The binder covers a compact surface on a GNAT family N-acetyltransferase from Carnobacteriaceae. Two helical stretches and the loops beside them form this surface, where aliphatic side chains lie among glutamates, a glutamine and a threonine. The binder is a 64-residue minibinder that faces it with two helices.

Target sequence: MEIRLSLVEDYPGMVAIENSIWNDLNTSSVTTYNSVAEFQLRYPTGSHLVAVENGEVLGLLGFHPPTGLAAHQRTWLLDIGILPSAQGRGVGNLLVSKLKELAKERGIHKLSLRVLGTNEGAIRFYKRHGFVEEGVLKDEFWIKDRYVEDVFMGYLLNK

Starting binder sequence: SENEIKTRAQLLQDLKEYYAAYARAERQFKEYKRKGKLTPAFRKLFKELLDLVKMKIRNAKAAL

Predicted starting complex, target first:
């Protein structure tokens, strides 16, 4: 299994994961891509780390500064997607470990993310990787007849 | 949604980004061609991206 920056050949597999993993428990807005080209236009090569085995993309981890502000360029906002058939194999562990290495290499101070309070698996996963809750927006979303929290988590490099 | 209506300045910025995307795709296409990596699947990926970018450029120009 290889962890590396995304290349042109990865786009079909990346889109397949994106179109298969989102639901009412893990996102405020289920988005599917009608074409690989729409995703490719939005996300250039190198915008993600990918986990690849035997030519198959098993997972992707997107990262970027949260805004274009100069003051924001030492923080990466991240998201992760794992192919359902590859879950439970440590793919997420490898992706996050590689991202921490890359972040140190590029002088990044903080990794941050937002996660729905109903996405309990992701919250546990990030806590295992040293992320801490930094804030909660209570009842922020109305999804499938219930209010859902927006949870903010962060990890400081080089503390 | 206000996302359907774009200012002239935003349309010009979109065009700059689309032209940059077109140039990037052409460089990648030439690189894959030079390396002998243009399978039918990759030709399709590049064609679909270039067609999409051309369409977005036409639409942005028409909206100016």
């Amino acid at each position: 299994m290889e962890i590396r920056l995304s290349l042109v050949e990865d786009y079909p597999g990346m889109v397949a994961i994106e179109n298969s993993i989102w639901n009412d428990l893990n996102t405020s807005s289920v988005t599917t891509y009608n074409s690989v080209a729409e995703f490719q236009l939005r996300y250039p090569t190198g915008s993600h780390l990918v986990a690849v085995e035997n030519g198959e993309v098993l997972g992707l981890l997107g990262f970027h500064p949260p805004t274009g502000l100069a003051a924001h360029q030492r923080t990466w906002l991240l998201d992760i997607g794992i192919l359902p058939s590859a879950q439970g194999r440590g793919v997420g562990n490898l992706l996050v470990s590689k991202l921490k290495e890359l972040a140190k290499e590029r002088g990044i101070h903080k990794l941050s993310l937002r996660v729905l309070g109903t996405n309990e698996g992701a919250i546990r996963f990030y806590k295992r990787h040293g992320f801490v809750e930094e804030g909660v927006l209570k009842d922020e979303f109305w999804i499938k007849d219930r209010y859902v929290e927006d949870v903010f988590m962060g990890y400081l490099l080089n503390k | 949604s206000e996302n359907e209506i774009k200012t002239r300045a935003q349309l010009l910025q979109d065009l700059k980004e689309y032209y940059a995307a077109y140039a990037r795709a052409e460089r990648q296409f030439k690189e894959y061609k030079r390396k002998g990596k243009l399978t039918p699947a990759f030709r399709k990926l590049f064609k679909e991206l270039l067609d999409l970018v051309k369409m977005k450029i036409r639409n942005a120009k028409a909206a100016l």

All structures and binding outcomes here come from computational prediction, and none has been measured. Each mutant is built on and compared with the reference, meaning the best design so far, which at first is the starting binder.

## Mutant 1: E2P, F42M and L45F

On the binder's second helix, F42 rests against target E9, and L45 against target P12 and V36. Binder E2 sits in a loop with no lasting contact. Together, E2P, F42M and L45F probably impair binding.

M42 meets target V8 instead of E9, F45 keeps the leucine's partners, and P2 stays free. Losing the ring against target E9 may matter, but the three replacements cannot be judged separately.

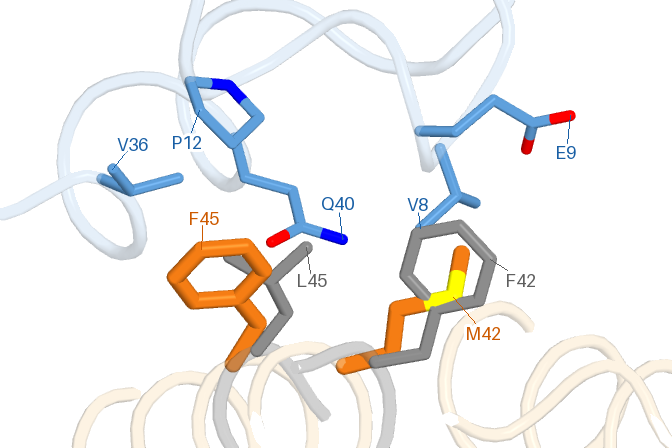
Binder replacements L45F and F42M with target V8, E9, P12, V36 and Q40, showing old side chains in gray, new ones in orange and target residues in blue. Here and below, any dashes link polar atoms that lie close in one sampled model; the discussion ignores those that don't recur across predictions.

## Mutant 2: A21M

Binder A21, on the first helix, only grazes target L41. The A21M variant is predicted to lose a great deal of affinity.

No reliable bound arrangement emerges, so there are no new contacts to read. A plausible explanation is that the helix passes too close to the target here to leave room for methionine.

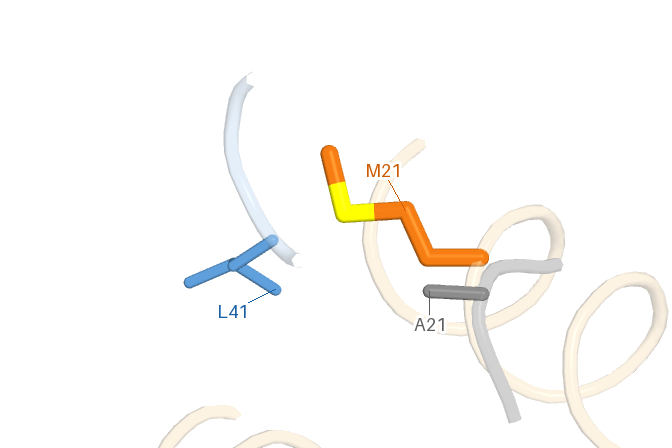
Binder replacement A21M beside target L41.

## Mutant 3: L49F

Binder L49, on the second helix, lies against target Q40 and L41. With L49F installed, the design is expected to prove a superior binder, and it becomes the reference.

F49 keeps both partners and also reaches target A37, suggesting that the broader ring covers this side of the target helix more fully. Elsewhere, binder Y18 meets target L41, and binder R24 forms hydrogen bonds with target T45, including its backbone. These gains appear to outweigh the packing that binder Y32, L45 and L52 lose with target V8, V36 and L41, respectively.

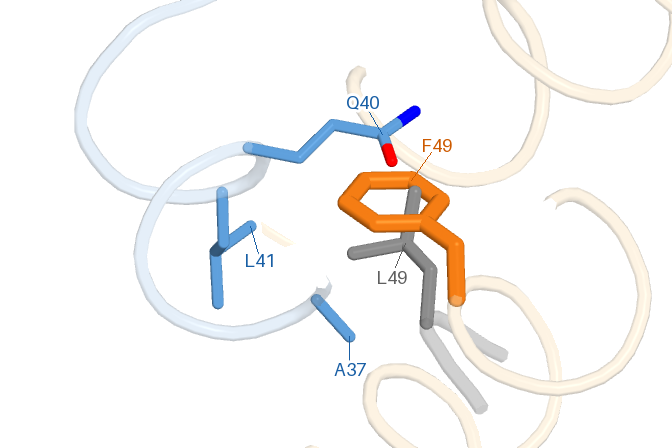
Binder replacement L49F with target A37, Q40 and L41.

## Mutant 4: E4S

Binder E4 lies in the N-terminal loop and has no steady partner on the target. For E4S, the predicted binding verdict is neutral, and the reference keeps its glutamate.

Serine makes no steady contact either, so the lost charge and length probably matter little here.

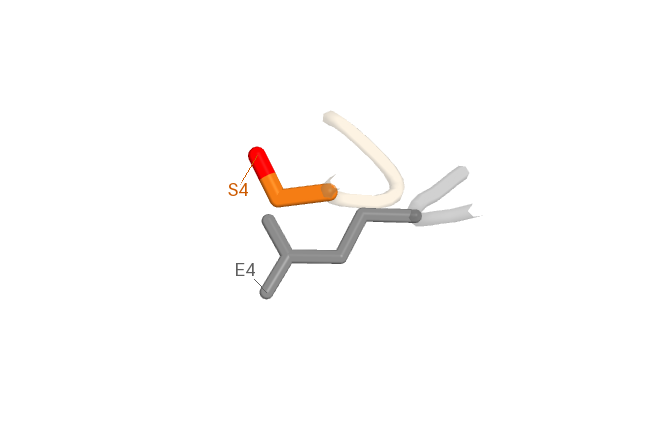
Binder replacement E4S, with no target residue near enough to draw.

## Mutant 5: Y18G, R24L and E48A

On the binder's first helix, Y18 leans on target L41 and R24 hydrogen-bonds to target T45. On the second, E48 brushes target A37. With Y18G, R24L and E48A, the modelled interaction loses strength against the reference.

G18 and L24 have no lasting contacts, A48 still brushes target A37, and binder F42 picks up target V8. Leucine cannot supply arginine's hydrogen bonds, and glycine removes packing and may loosen the helix. Either could contribute, but neither is tested alone.

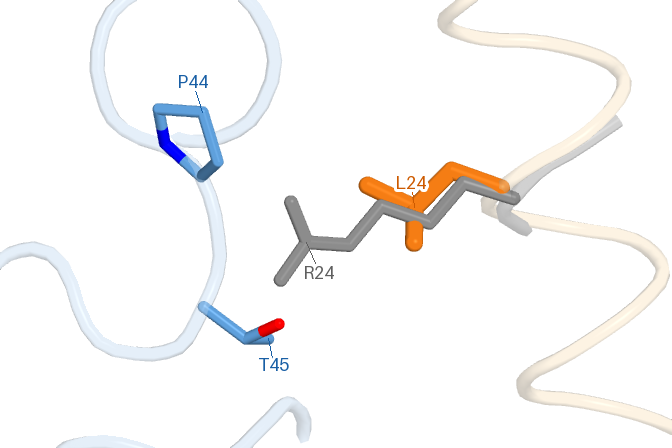
Binder replacement R24L with target P44 and T45.

## Mutant 6: Y32Q

Binder Y32, on the first helix, both lies against target E9 and hydrogen-bonds to it. Set against the reference, Y32Q is computed to bind worse.

Q32 hardly reaches target E9. Binder F42 moves from target E9 to V8, and binder R24 loses its bonds to target T45, although binder L52 gains target L41. Glutamine can form hydrogen bonds, but it seems to lack the reach and flat surface that let tyrosine hold this glutamate.

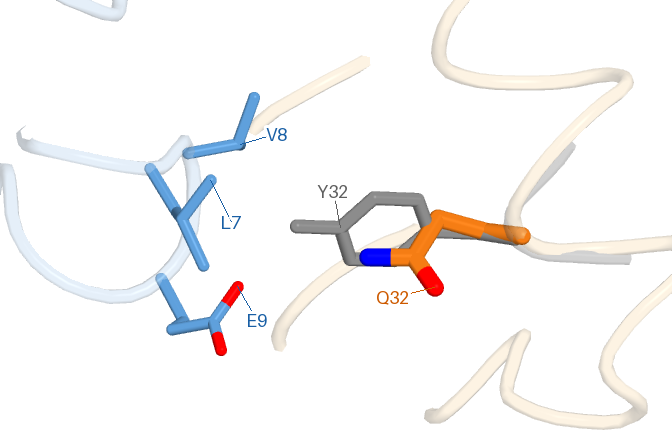
Binder replacement Y32Q with target L7, V8 and E9.

## Mutant 7: F49V

The ring of binder F49 spans target A37, Q40 and L41. F49V is predicted to impair binding severely.

Valine touches the same residues, but its short, branched side chain probably fills the space less well, and it is also less suited to a helix. The surrounding contacts shift too: binder R24 leaves target T45 for P44 and the L41 backbone, while binder Y32 packs against target V8 in place of E9.

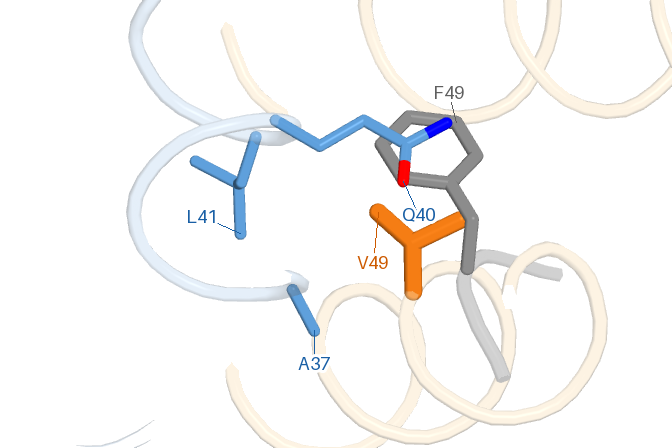
Binder replacement F49V with target A37, Q40 and L41.

## Mutant 8: K56N

Binder K56, on the second helix, forms a salt bridge with target E38 and lies along target L41. The K56N variant loses much of its predicted affinity.

It cannot be placed on the target with confidence. Asparagine is short and neutral, so it probably replaces neither the charge that pairs with the glutamate nor the hydrocarbon stem that covers the leucine.

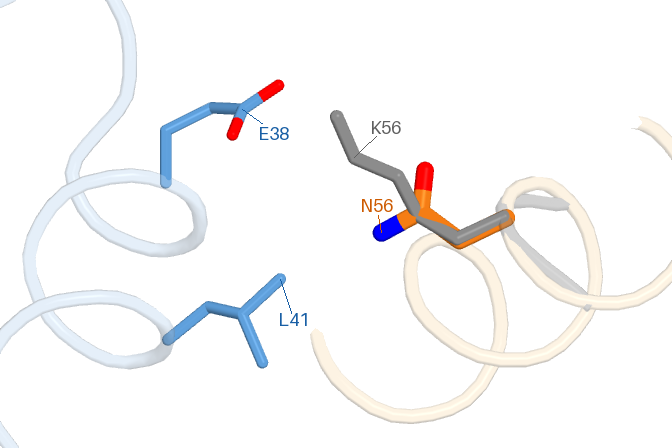
Binder replacement K56N, with the variant laid onto the reference's pose, beside target E38 and L41.

## Mutant 9: A21M, F46W and F49I

Binder A21 lightly touches target L41. On the second helix, binder F46 rests on target V8, and F49 covers target A37, Q40 and L41. With A21M, F46W and F49I installed, the design is expected to prove a far inferior binder.

Its position on the target is uncertain. A21M already does comparable damage alone, and isoleucine may share the drawbacks of valine at binder position 49. The effect of F46W therefore remains unknown.

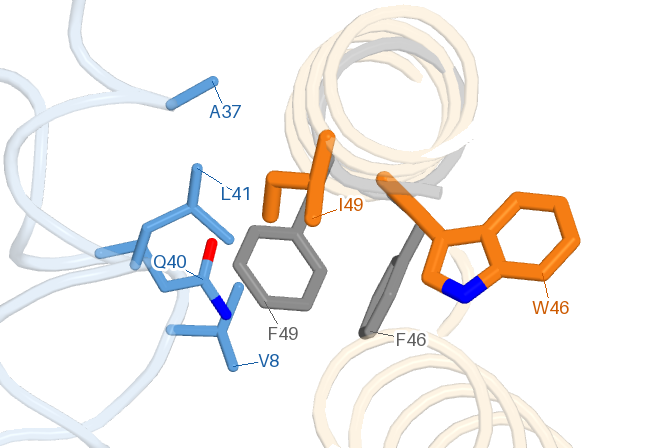
Binder replacements F49I and F46W with target V8, A37, Q40 and L41.

## Mutant 10: E17F

Binder E17 sits on the first helix without a persistent target contact. For E17F, the computed verdict on binding is neutral, and the reference stands.

F17 does reach target L41. The contacts do not explain why this brings no benefit, though that leucine may already be well covered by other binder residues.

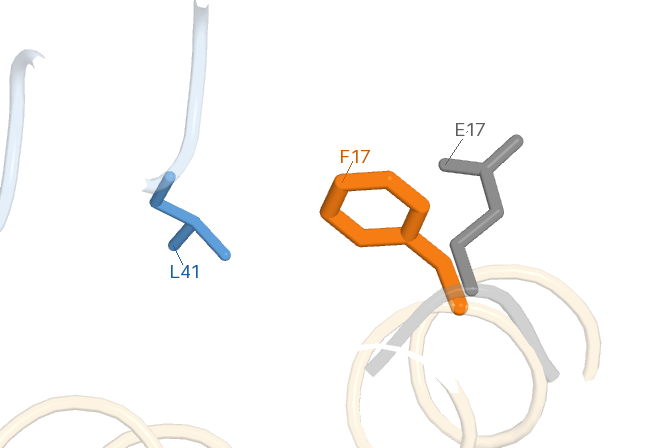
Binder replacement E17F beside target L41.

## Mutant 11: K56H

K56H replaces the binder lysine that pairs with target E38 and flanks target L41. The modelled interaction loses strength against the reference.

H56 makes no salt bridge and only skims target L41. Binder R24 releases target T45, while binder L45 and L52 gain packing with target V36 and L41, respectively. Like asparagine, histidine is shorter than lysine and largely uncharged, so both results suggest a need for reach and positive charge.

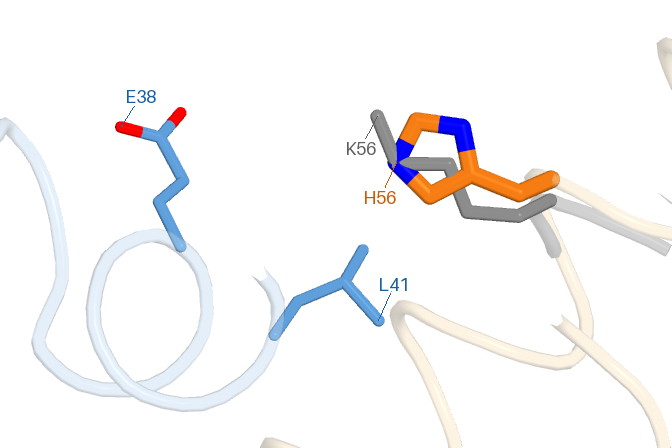
Binder replacement K56H with target E38 and L41.

## Mutant 12: Y18I

Binder Y18 contacts target L41 from the first helix. Compared with the reference, Y18I comes out about equivalent in predicted binding and is not carried forward.

I18 has no steady contact, and binder R24 loses its bonds to target T45. Binder L52 gains target L41, perhaps in compensation, and binder F42 trades target E9 for V8. Neither the tyrosine's packing nor the arginine's bonds seem indispensable, so their loss may not fully explain mutant 5.

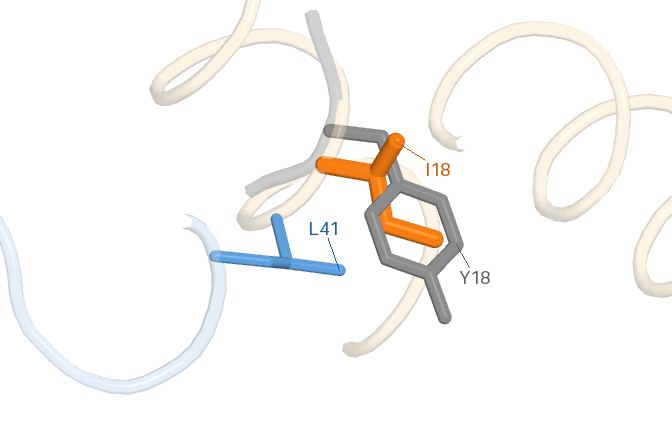
Binder replacement Y18I beside target L41.

## Mutant 13: I5G

Binder I5 belongs to the N-terminal loop and makes no lasting contact with the target. By prediction, I5G improves binding, and this mutant becomes the reference, with F49 retained.

G5 has no target partner either, and no contacts change elsewhere. The interface offers no explanation for this gain.

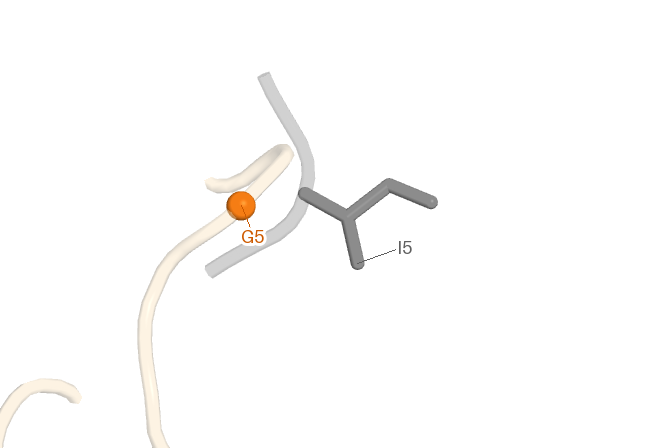
Binder replacement I5G, with no target residue near enough to draw.

## Mutant 14: L52E

Binder L52, on the second helix, sits against target A37 and E38. The L52E variant is predicted to lose affinity.

E52 retains only target A37, and the salt bridge between binder K56 and target E38 disappears. Binder F46 also loses target V8, while binder F42 shifts from target E9 to V8. The new carboxylate probably repels target E38 and may compete with it for the binder's lysine.

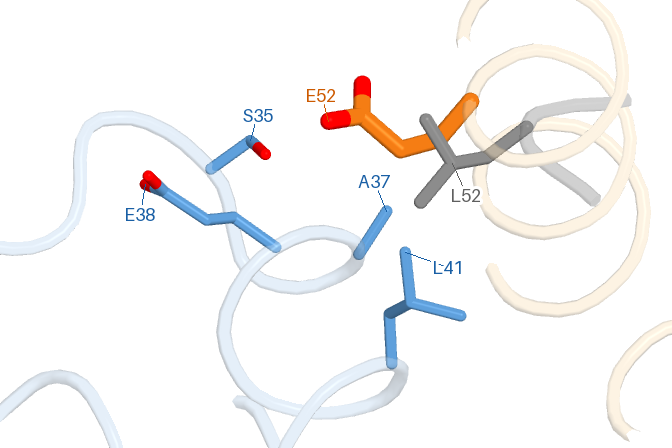
Binder replacement L52E with target S35, A37, E38 and L41.

## Mutant 15: E17H, L45Y and V53I

In the current reference, binder E17 has no steady partner, L45 touches target V8 and P12, and V53, on the second helix, just reaches target L41. With E17H, L45Y and V53I installed, the design is expected to prove a superior binder, and all three enter the reference.

H17 hydrogen-bonds to the backbone of target L41, and I53 packs against that same leucine. Y45 spreads across target V8, V36, A37 and Q40 and hydrogen-bonds to Q40, while binder Y32 regains target V8. Tyrosine plausibly suits this spot by offering a ring to the aliphatic residues and a hydroxyl to the glutamine. All three replacements add contacts, however, and the gain belongs to the set.

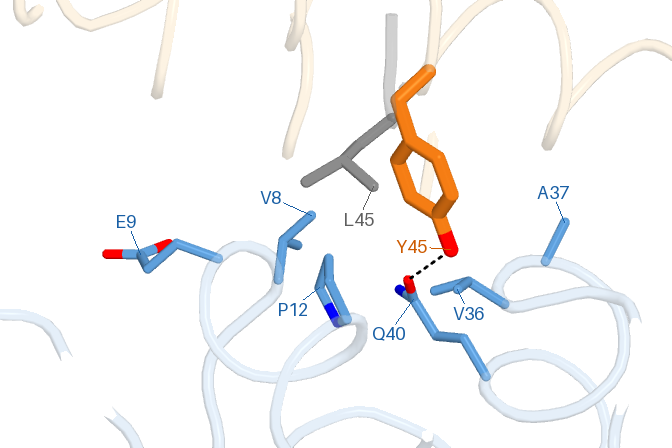
Binder replacement L45Y with target V8, E9, P12, V36, A37 and Q40.

## Mutant 16: Y45I

Binder Y45 bridges the target's two helical stretches, touching V8, V36 and A37 and bonding to Q40. For Y45I, the predicted binding verdict is unfavorable.

I45 touches only target P12. Binder H17 and L52 lose their contacts with target L41, and binder Y32 loses target V8. This single replacement supports a role for the tyrosine itself. Leucine, phenylalanine and isoleucine all lack its bond to target Q40, so the hydroxyl may help to seat the ring.

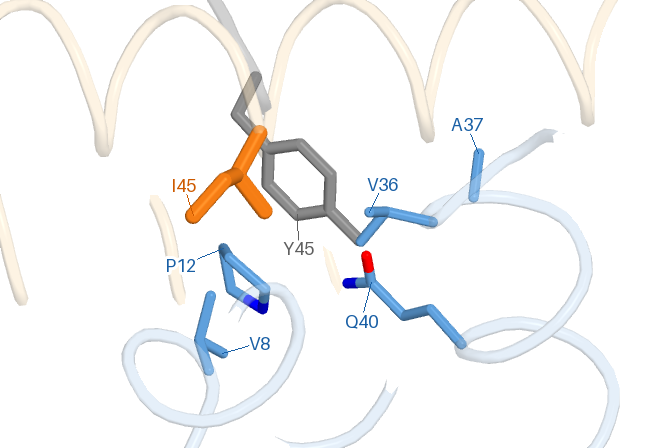
Binder replacement Y45I with target V8, P12, V36, A37 and Q40.

## Mutant 17: F49V alongside Y45 and I53

Binder F49 still covers target A37, Q40 and L41, now with different neighbors on its own helix. With F49V, the modelled interaction loses a great deal of strength against the reference.

This time no dependable bound arrangement is found. The added contacts nearby apparently cannot make up for the missing ring.

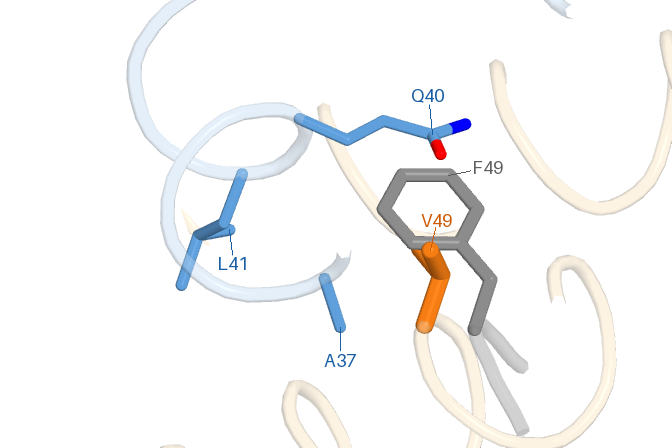
Binder replacement F49V beside target A37, Q40 and L41.

## The best design and what the target wants

The best design is mutant 15, which carries I5G, E17H, L45Y, L49F and V53I. It is predicted to bind far better than the starting binder, and its interface is modelled with confidence.

Final binder sequence: SENEGKTRAQLLQDLKHYYAAYARAERQFKEYKRKGKLTPAFRKYFKEFLDLIKMKIRNAKAAL

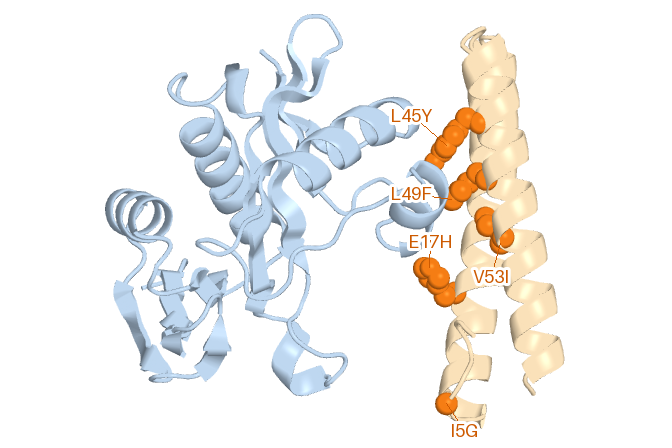
The whole final complex, with the target in pale blue, the binder in pale orange and the side chains that differ from the start as orange spheres.

The predictions favor an aromatic center on the binder's second helix, with phenylalanine at 49 over target A37, Q40 and L41, and tyrosine at 45 reaching from target V8 to Q40. Beside these, they favor a nonpolar leucine at binder position 52 and a long, positive lysine at 56 to meet target E38 and L41. On the first helix, they favor tyrosine at 32 against target E9.

Other contacts in the final model are less firmly tested. Binder K37 forms a salt bridge with target E9, and binder F42, F46 and E48 lie against target E9, V8 and A37, respectively. Binder H17, Y18 and I53 gather around target L41, while binder R24 and Q28 hydrogen-bond to target T45. Binder positions 4, 17 and 18 each tolerate a single replacement, and the preference for glycine at 5 is unexplained.

On the binder, the predictions argue most strongly against valine at 49, methionine in place of the small alanine at 21, and asparagine at 56. They also disfavor histidine at 56, a glutamate at 52 next to target E38, and the exchange of either tyrosine for a shorter side chain, as with glutamine at 32 or isoleucine at 45.